# A minibinder on the surface of an Imm52 immunity protein

The surface this binder covered belonged to an Imm52 family immunity protein from Pseudomonas agarici. It combined a helical face, where a methionine lay among charged side chains, with a neighbouring patch of phenylalanine, proline and histidine rings.

Here is the target: MITIQIDVEIPMSALSPEEGYARIDKIIKKMATVHPSFSDWFGGLNNADDKFVSFRQRKSFIERLKLSIDKGYEHEGVTVRATTDGDVDGPEKEGCATIWISPTSGFLRIDIWHPLEAFGPEETTRICKEILCMVVKIEHASFAYVDVIARIKNHKSPKTFKRIFATFPHRKCLGWMAFVPKIVTAEQLPLAAELINIPKKGTIIVAVNDPFDLTNMAHIRRTNEIEMDMVDLDLLPLTDPSFL

And here is the 74-residue starting binder: EEEELQKEIMEYYVKRVAKHKNSDDIVQLLRFYLKNNNDDKLKILLFIVEEEMPDDEELKKFVKEIKEILEKRR

Structure prediction before any mutation:
């Protein structure tokens, strides 16, 4: 069983509760077009005793956002979280999605839980590509990538490509696929399984056209080789500027 | 198995950097492992760098500094 994790870097900004609602509403509406499982969303859990509020209940949801202020070091504004799994108890249901946007911290994350069990490998790959394409069209992303969270035998904690296998642990990584805000050609990255041009935005680089498998060394080696080409093209930013 | 793959990738990467004569990214990676106290990977990377890039004077100074830090940690 795996979880897909889509991480997107966005510009830092402070949003009011109304602005936060409107921003995630835009993403949620597009998520529904990707697959019917992404149609109904819930959130507003700020305290242990809270119950979910349906995203369709705009007034109630915004009232919950007023309690969800992210007081970062230099920015203050709402953080918005939503899920397609309206049950707060138990493990995440197969094929559910969660979204977390923190404009003050400059990130957006979409997780899809147990997608192989819910959709199969072909639909999982389509869904992942379509969500990444949609998000980078909507948001002003400086980088985005897709990782896989898996429990590997003989490891006590879940593993990701970034933590275990990234070629450059001090840089952003490709993972399964990534978005870069540059035009990239097949001649520049000949080992990529696919390059998807996003007009006026950049390029999505797909390492393999199957669900990314952290136990498949062919997937890992291919991704590492592409990352070496990417760093030569200056496509993998440092994660911490102090490494300069 | 994972450790062997990681060593192989480090070796490939250092050989590639040596061919392109761009040591800056190696310095950044060494700083990463040092900052995160990953002495095992740091030692492996130092060994490979010394074999593959023996003539880079700026890198040699940095490698020497890191080796001194590692000796103090023993």
């Amino acid at each position: 069983m795996i979880t897909i994790q889509i991480d997107v870097e966005i510009p830092m900004s402070a949003l009011s509760p109304e602005e936060g609602y409107a921003r995630i509403d835009k993403i949620i509406k597009k998520m529904a077009t990707v697959h019917p499982s992404f149609s109904d969303w819930f959130g507003g859990l700020n305290n242990a005793d809270d119950k979910f509020v349906s995203f369709r209940q705009r007034k109630s949801f915004i009232e919950r956002l007023k309690l969800s202020i992210d007081k970062g070091y230099e920015h203050e504004g709402v953080t918005v979280r939503a899920t397609t799994d309206g049950d707060v108890d138990g493990p995440e249901k197969e094929g559910c999605a969660t979204i977390w946007i923190s404009p003050t911290s400059g990130f957006l994350r979409i997780d899809i839980w147990h997608p192989l069990e819910a959709f199969g490998p072909e639909e999982t790959t389509r869904i992942c590509k379509e969500i990444l394409c949609m998000v980078v069209k909507i948001e002003h992303a400086s980088f985005a990538y897709v990782d896989v969270i898996a429990r590997i035998k003989n490891h006590k904690s879940p593993k990701t490509f970034k933590r275990i296998f990234a070629t450059f642990p001090h840089r952003k990584c490709l993972g399964w696929m990534a978005f870069v805000p540059k035009i990239v050609t097949a001649e520049q990255l000949p080992l990529a399984a696919e390059l998807i041009n996003i007009p006026k935005k950049g390029t999505i680089i797909v390492a393999v056209n199957d669900p990314f498998d952290l136990t498949n060394m062919a997937h890992i080696r291919r991704t590492n080789e592409i990352e070496m080409d990417m760093v030569d093209l200056d496509l993998l930013p440092l994660t911490d500027p102090s490494f300069l | 198995e994972e450790e062997e793959l990681q060593k192989e990738i480090m070796e490939y990467y250092v050989k590639r950097v040596a061919k392109h004569k761009n040591s800056d990214d190696i310095v950044q990676l060494l700083r990463f492992y040092l900052k995160n106290n990953n002495d095992d990977k740091l030692k492996i990377l130092l060994f490979i760098v010394e074999e593959e890039m023996p003539d880079d004077e700026e890198l040699k100074k940095f490698v020497k500094e890191i080796k001194e830090i590692l000796e103090k940690r023993r």

Every structure and outcome we will discuss came from computation, and no affinity was measured.

Binder helix 1 ran from target F165 past F168 and M228 to the acidic pair D229 and D232. Helix 2 covered target P169, H170, R171 and F243. Throughout, residues numbered above 74 are the target's. A script chose the swaps and made each variant from the best design so far, which I will call the working design.

## The ring patch and the charged contacts

We begin on helix 2 with F32M + Y33K, a predicted loss. Binder F32 had rested against target P169, H170 and F243, with Y33 also on P169. The variant could not be placed reliably on the target. Aromatic rings stack well on proline, so losing them may have mattered, although the two swaps were not separated.

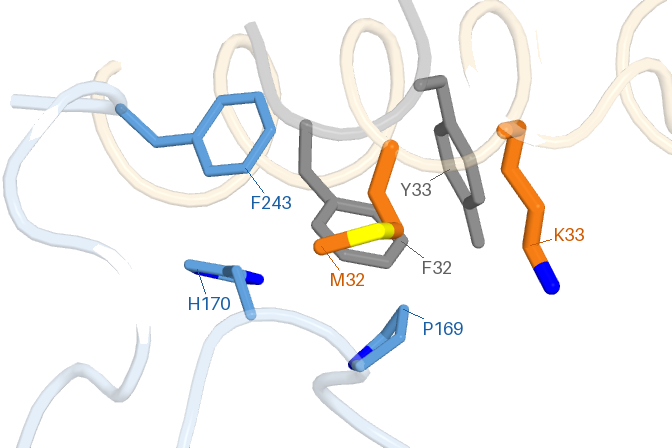
F32M + Y33K beside target P169, H170 and F243, with old side chains in gray, new ones in orange and target residues in blue. Here and below, any dashes link polar atoms that lie close in one sampled model; the text counts only contacts that most of the models share.

With R16N + R31N, predicted binding was weaker. On helix 1, R16 had lain against target M228 and formed salt bridges with D229 and D232. On helix 2, R31 had hydrogen-bonded to the backbone of target L244. No dependable arrangement emerged for the variant, but short, neutral asparagine presumably lacked the reach or charge needed at one or both sites.

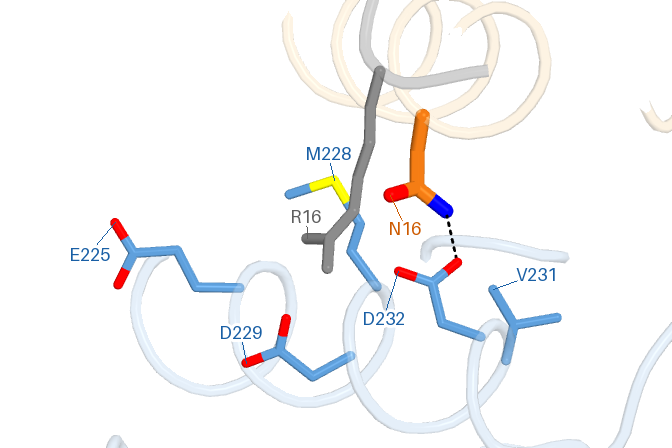
R16N near target M228, D229 and D232.

The single swap Q28R, on helix 2, gave a large predicted gain. The glutamine had hydrogen-bonded to target R171 and touched L238 and F243. Arginine kept that packing and bonded to the backbone of F243, but it also brought a positive charge close to R171. Elsewhere, binder Y13 gained contact with target M228, while L5 left F165. These mixed changes did not readily explain so large an effect. Q28R went into the working design.

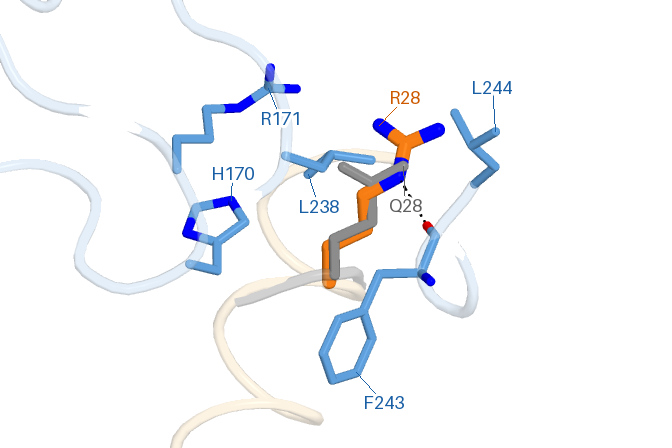
Q28R among target R171, L238 and F243.

## Helix 1 along F165, F168 and M228

E2D + Y13L + F32Y came out far behind in the prediction. Binder E2 had touched target F165, Y13 had spanned F168 and M228, and F32 had occupied the ring patch. Perhaps a shorter side chain on helix 1 fell short, or the added hydroxyl at position 32 fitted poorly. Without a trustworthy model of the complex, the cause stayed open.

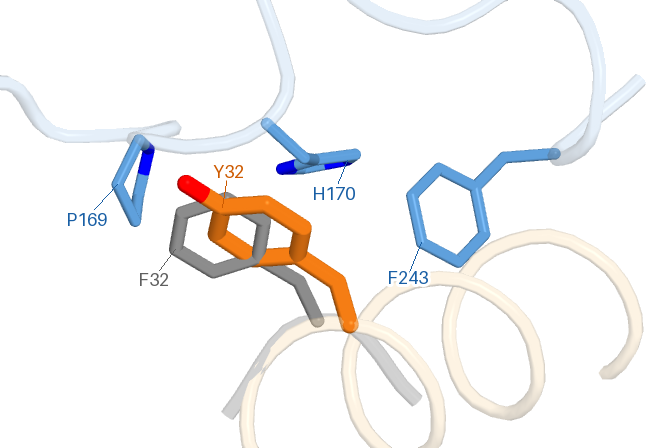
F32Y with target P169, H170 and F243, the variant overlaid on the earlier design's pose.

Y13A + R16G brought a large predicted loss. Alanine still touched target F168 but no longer reached M228. Glycine only grazed M228 and D232, and the salt bridges disappeared. Contacts also shifted earlier in the helix, where binder I9 left target N224 for F165 and T167. Lost packing, lost charge pairing and glycine's tendency to loosen helices could all have contributed.

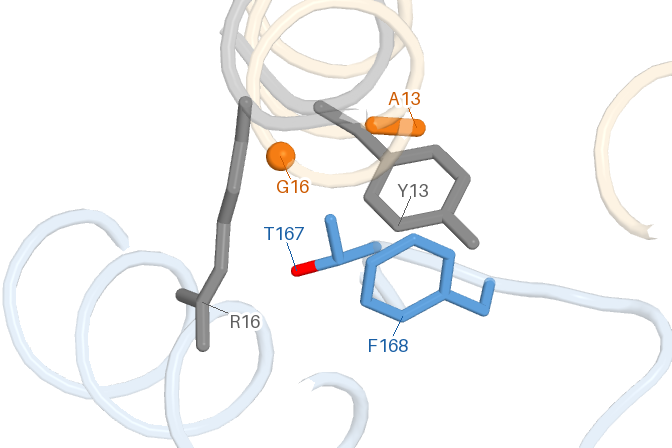
Y13A + R16G with target T167 and F168, the old binder overlaid on the new pose.

The modelled interaction got much weaker with E2W + I9Q + F32V. This put a bulky ring where E2 had met target F165, a polar amide where I9 had met N224 and M228, and a small side chain in the ring patch. The variant's placement was uncertain, so I can only suggest that nonpolar packing suffered.

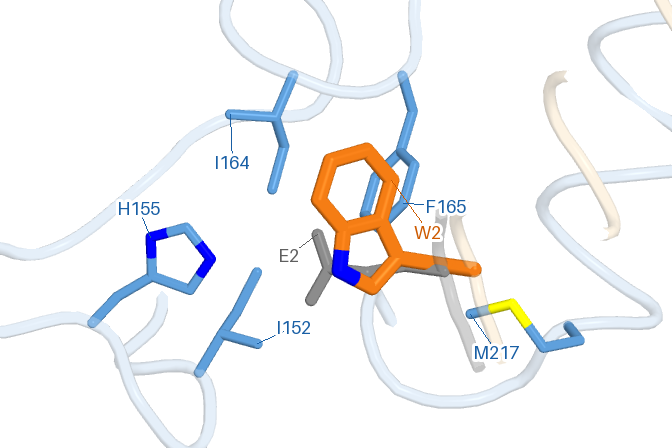
E2W near target H155, I164 and F165.

Y13M + R31M left the prediction about where it was. Binder M13 kept target F168 and M228 and added T167, while M31 leaned on F243 as the arginine had. Long, flexible methionine apparently could supply similar packing in both places. Neither swap was kept.

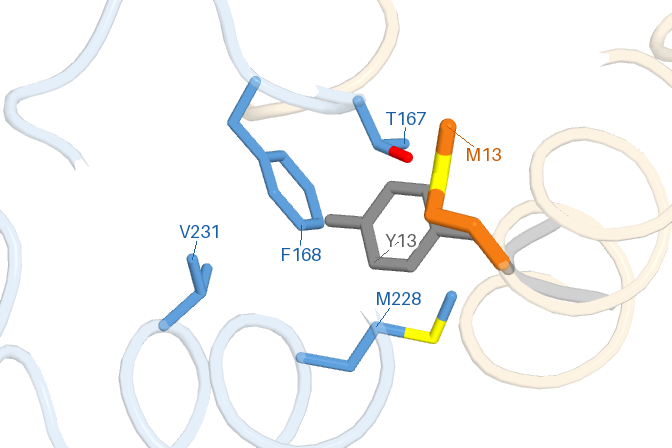
Y13M beside target T167, F168 and M228.

What about Y13F alone? It was expected to reduce affinity. Only the hydroxyl was removed, the ring still lay against target F168 and M228, and binder I9 picked up T167. The contacts did not account for this loss, and the working design kept its tyrosine.

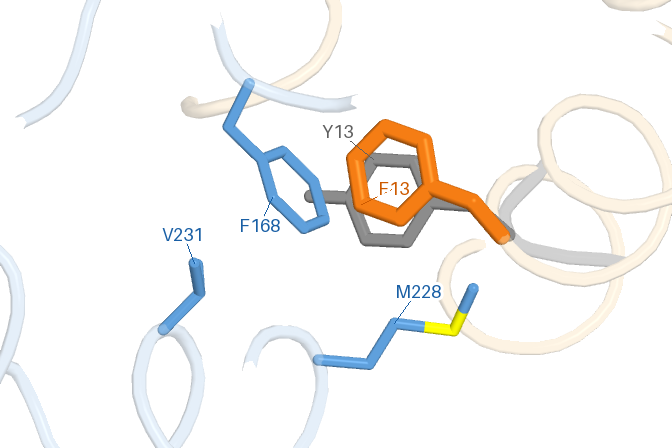
Y13F with target F168, M228 and V231.

## The sites beside F243 and N224

For R16K + R28V + Y33F, predicted binding was much weaker. Lysine preserved the salt bridges to target D229 and D232 but lost the packing on M228. Valine touched H170 and F243, giving up L238 and the backbone hydrogen bond, while F33 stayed on P169. Keeping the charge pairs was evidently not enough in this combination, though no single swap could be blamed.

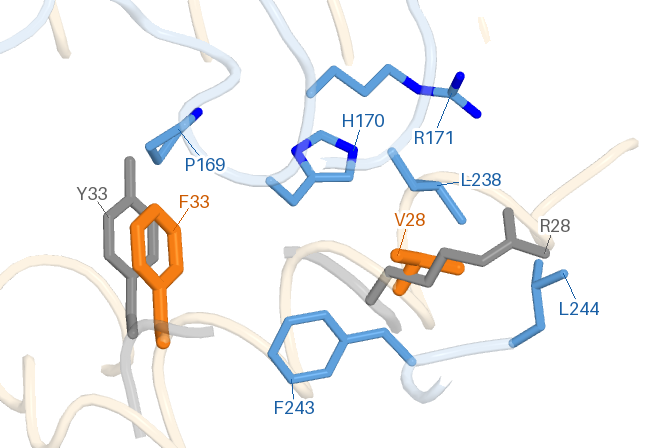
R28V + Y33F near target P169, H170, L238 and F243.

L5H + I9M + R28I produced a large predicted loss. Binder L5 had nestled against target M217, I220 and R221, I9 against N224 and M228, and R28 against L238 and F243. The variant gave no reliable structure to compare. A polar histidine may have suited the leucine's site poorly, or branched isoleucine may have been awkward at position 28.

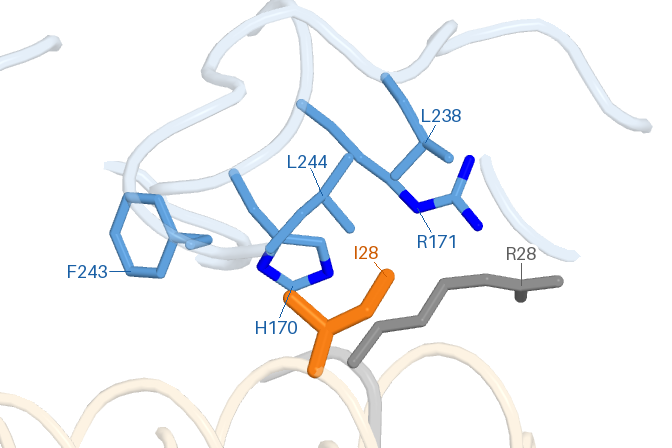
R28I among target R171, L238 and F243.

On its own, I9M made no appreciable difference to predicted binding. Methionine retained target N224 and M228 and extended to R221. It was not carried forward here, but the result suggested that the preceding loss had involved L5H, R28I or the combination.

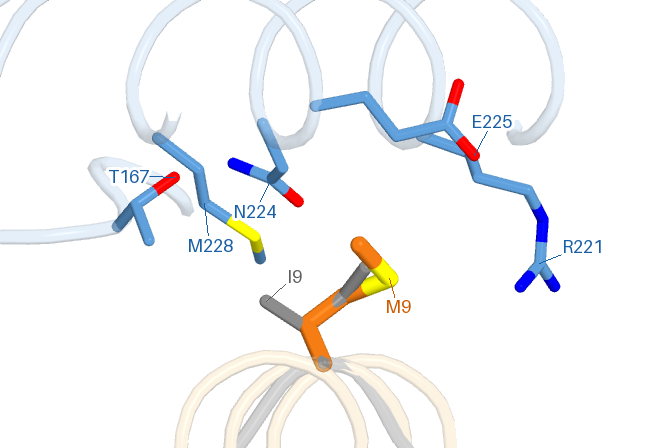
I9M beside target R221, N224 and M228.

R28P came out level in the prediction. Proline kept only the contact with target F243, giving up L238 and the hydrogen bond but also removing the like charge beside R171. Helix 1 gained contacts with target I164, F165 and T167. Proline often disrupts helices, and its place early in helix 2 may have made it tolerable. The working design was unchanged.

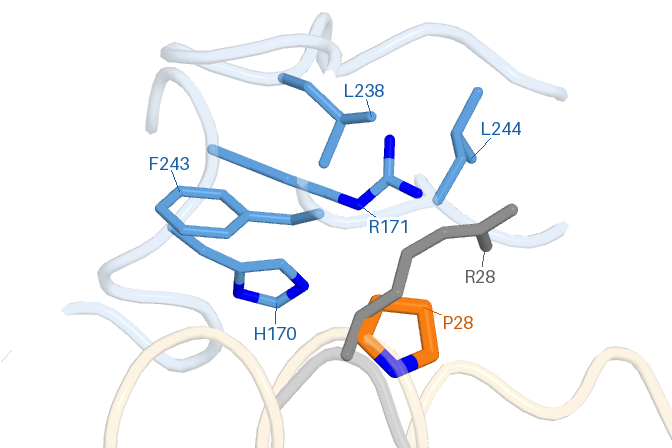
R28P near target R171, L238 and F243.

With R28A, the modelled interaction was about as strong as before. Alanine touched target F243, and binder R31 now hydrogen-bonded to the backbones of F243 and L244. Arginine stayed in the working design, but notice what this implied. Since alanine and proline both matched it, the gain from Q28R may have owed more to removing glutamine than to arginine's own contacts.

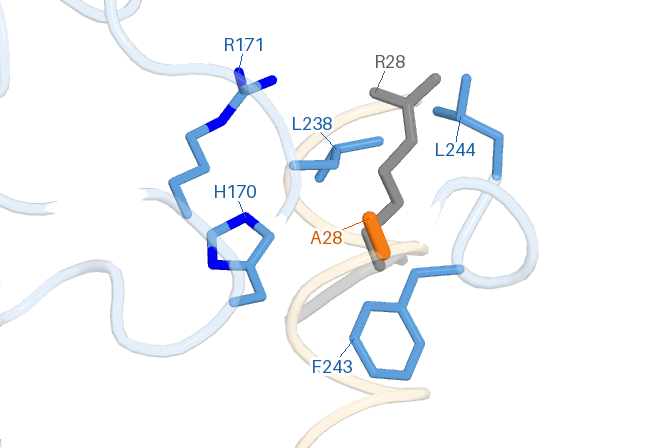
R28A with target R171, F243 and L244.

## The charged rim around M228 and R171

I9M + Y13F + H20K came out ahead in the prediction. Binder M9 added target T167 to its contacts with N224 and M228, and F13 held F168 and M228. Where H20 had made no steady contact, K20 formed a salt bridge with target D232. Alone, I9M had been neutral and Y13F unfavourable, so that bridge was a plausible explanation, but H20K was never tested separately. All three swaps entered the working design.

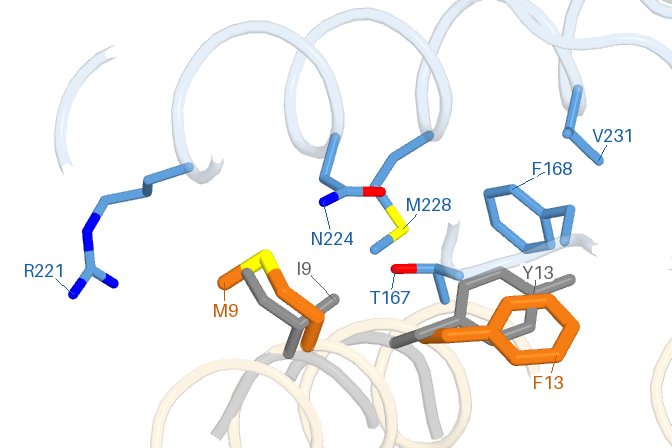
I9M + Y13F with target T167, F168, N224 and M228.

Y12K + D25E was expected to enhance affinity. On helix 1, lysine kept the tyrosine's contact with target M228 and added a salt bridge to E225. On helix 2, glutamate kept the hydrogen bond to target H170 and the salt bridge to R171, while its packing moved from H170 to R171 and V231. The new charge pair, the longer acidic side chain or both may have helped, and both swaps were kept.

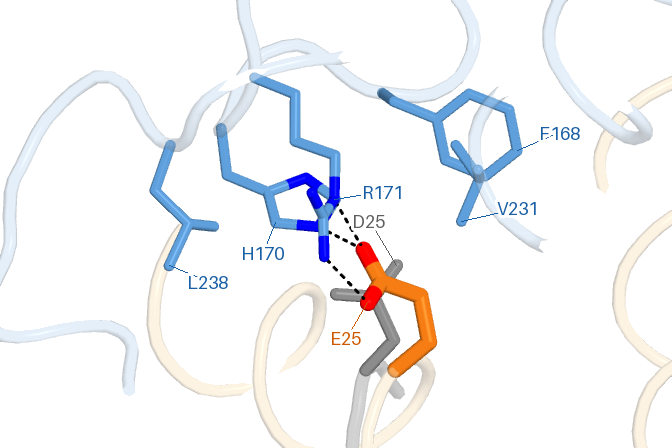
D25E beside target H170, R171 and V231.

## The interface as a whole

The best design overall carried I9M + Y12K + Y13F + H20K + D25E + Q28R, and its predicted binding was much stronger than the starting binder's, with a confidently modelled interface.

Here is its sequence: EEEELQKEMMEKFVKRVAKKKNSDEIVRLLRFYLKNNNDDKLKILLFIVEEEMPDDEELKKFVKEIKEILEKRR

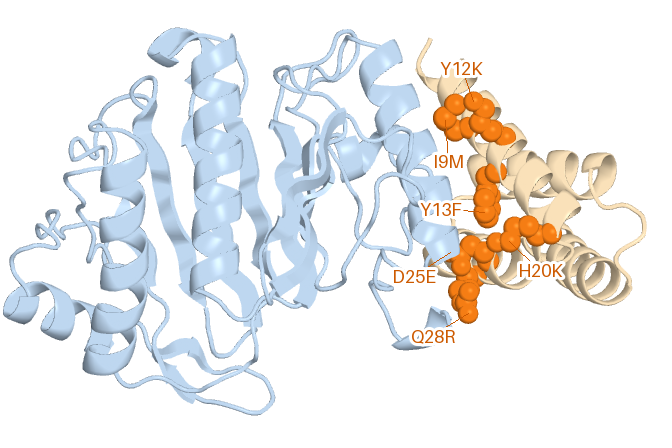
The whole final complex, with the target in pale blue, the binder in pale orange and side chains that differ from the start as orange spheres.

So what did this target want? Along helix 1, the predictions favored nonpolar side chains at binder positions 5, 9 and 13, covering target I220, M228 and F168. Beside them, they favored long, positive side chains: K12 facing target E225, R16 lying across M228 toward D229 and D232, and K20 reaching D232.

Along helix 2, the favored design had an acid at position 25 for target H170 and R171, and aromatic rings at 32 and 33 over P169. Position 28, beside target F243, did about equally well with arginine, alanine or proline, and much less well with glutamine.

The predictions argued against replacing R16 or F32, cutting position 13 down to alanine, placing polar residues at 5 or 9, and putting valine or isoleucine at 28. Those cautions all came from combined swaps, so each remained tentative. Overall, the predictions favored keeping the target's rings and central methionine covered while pairing the charges around them.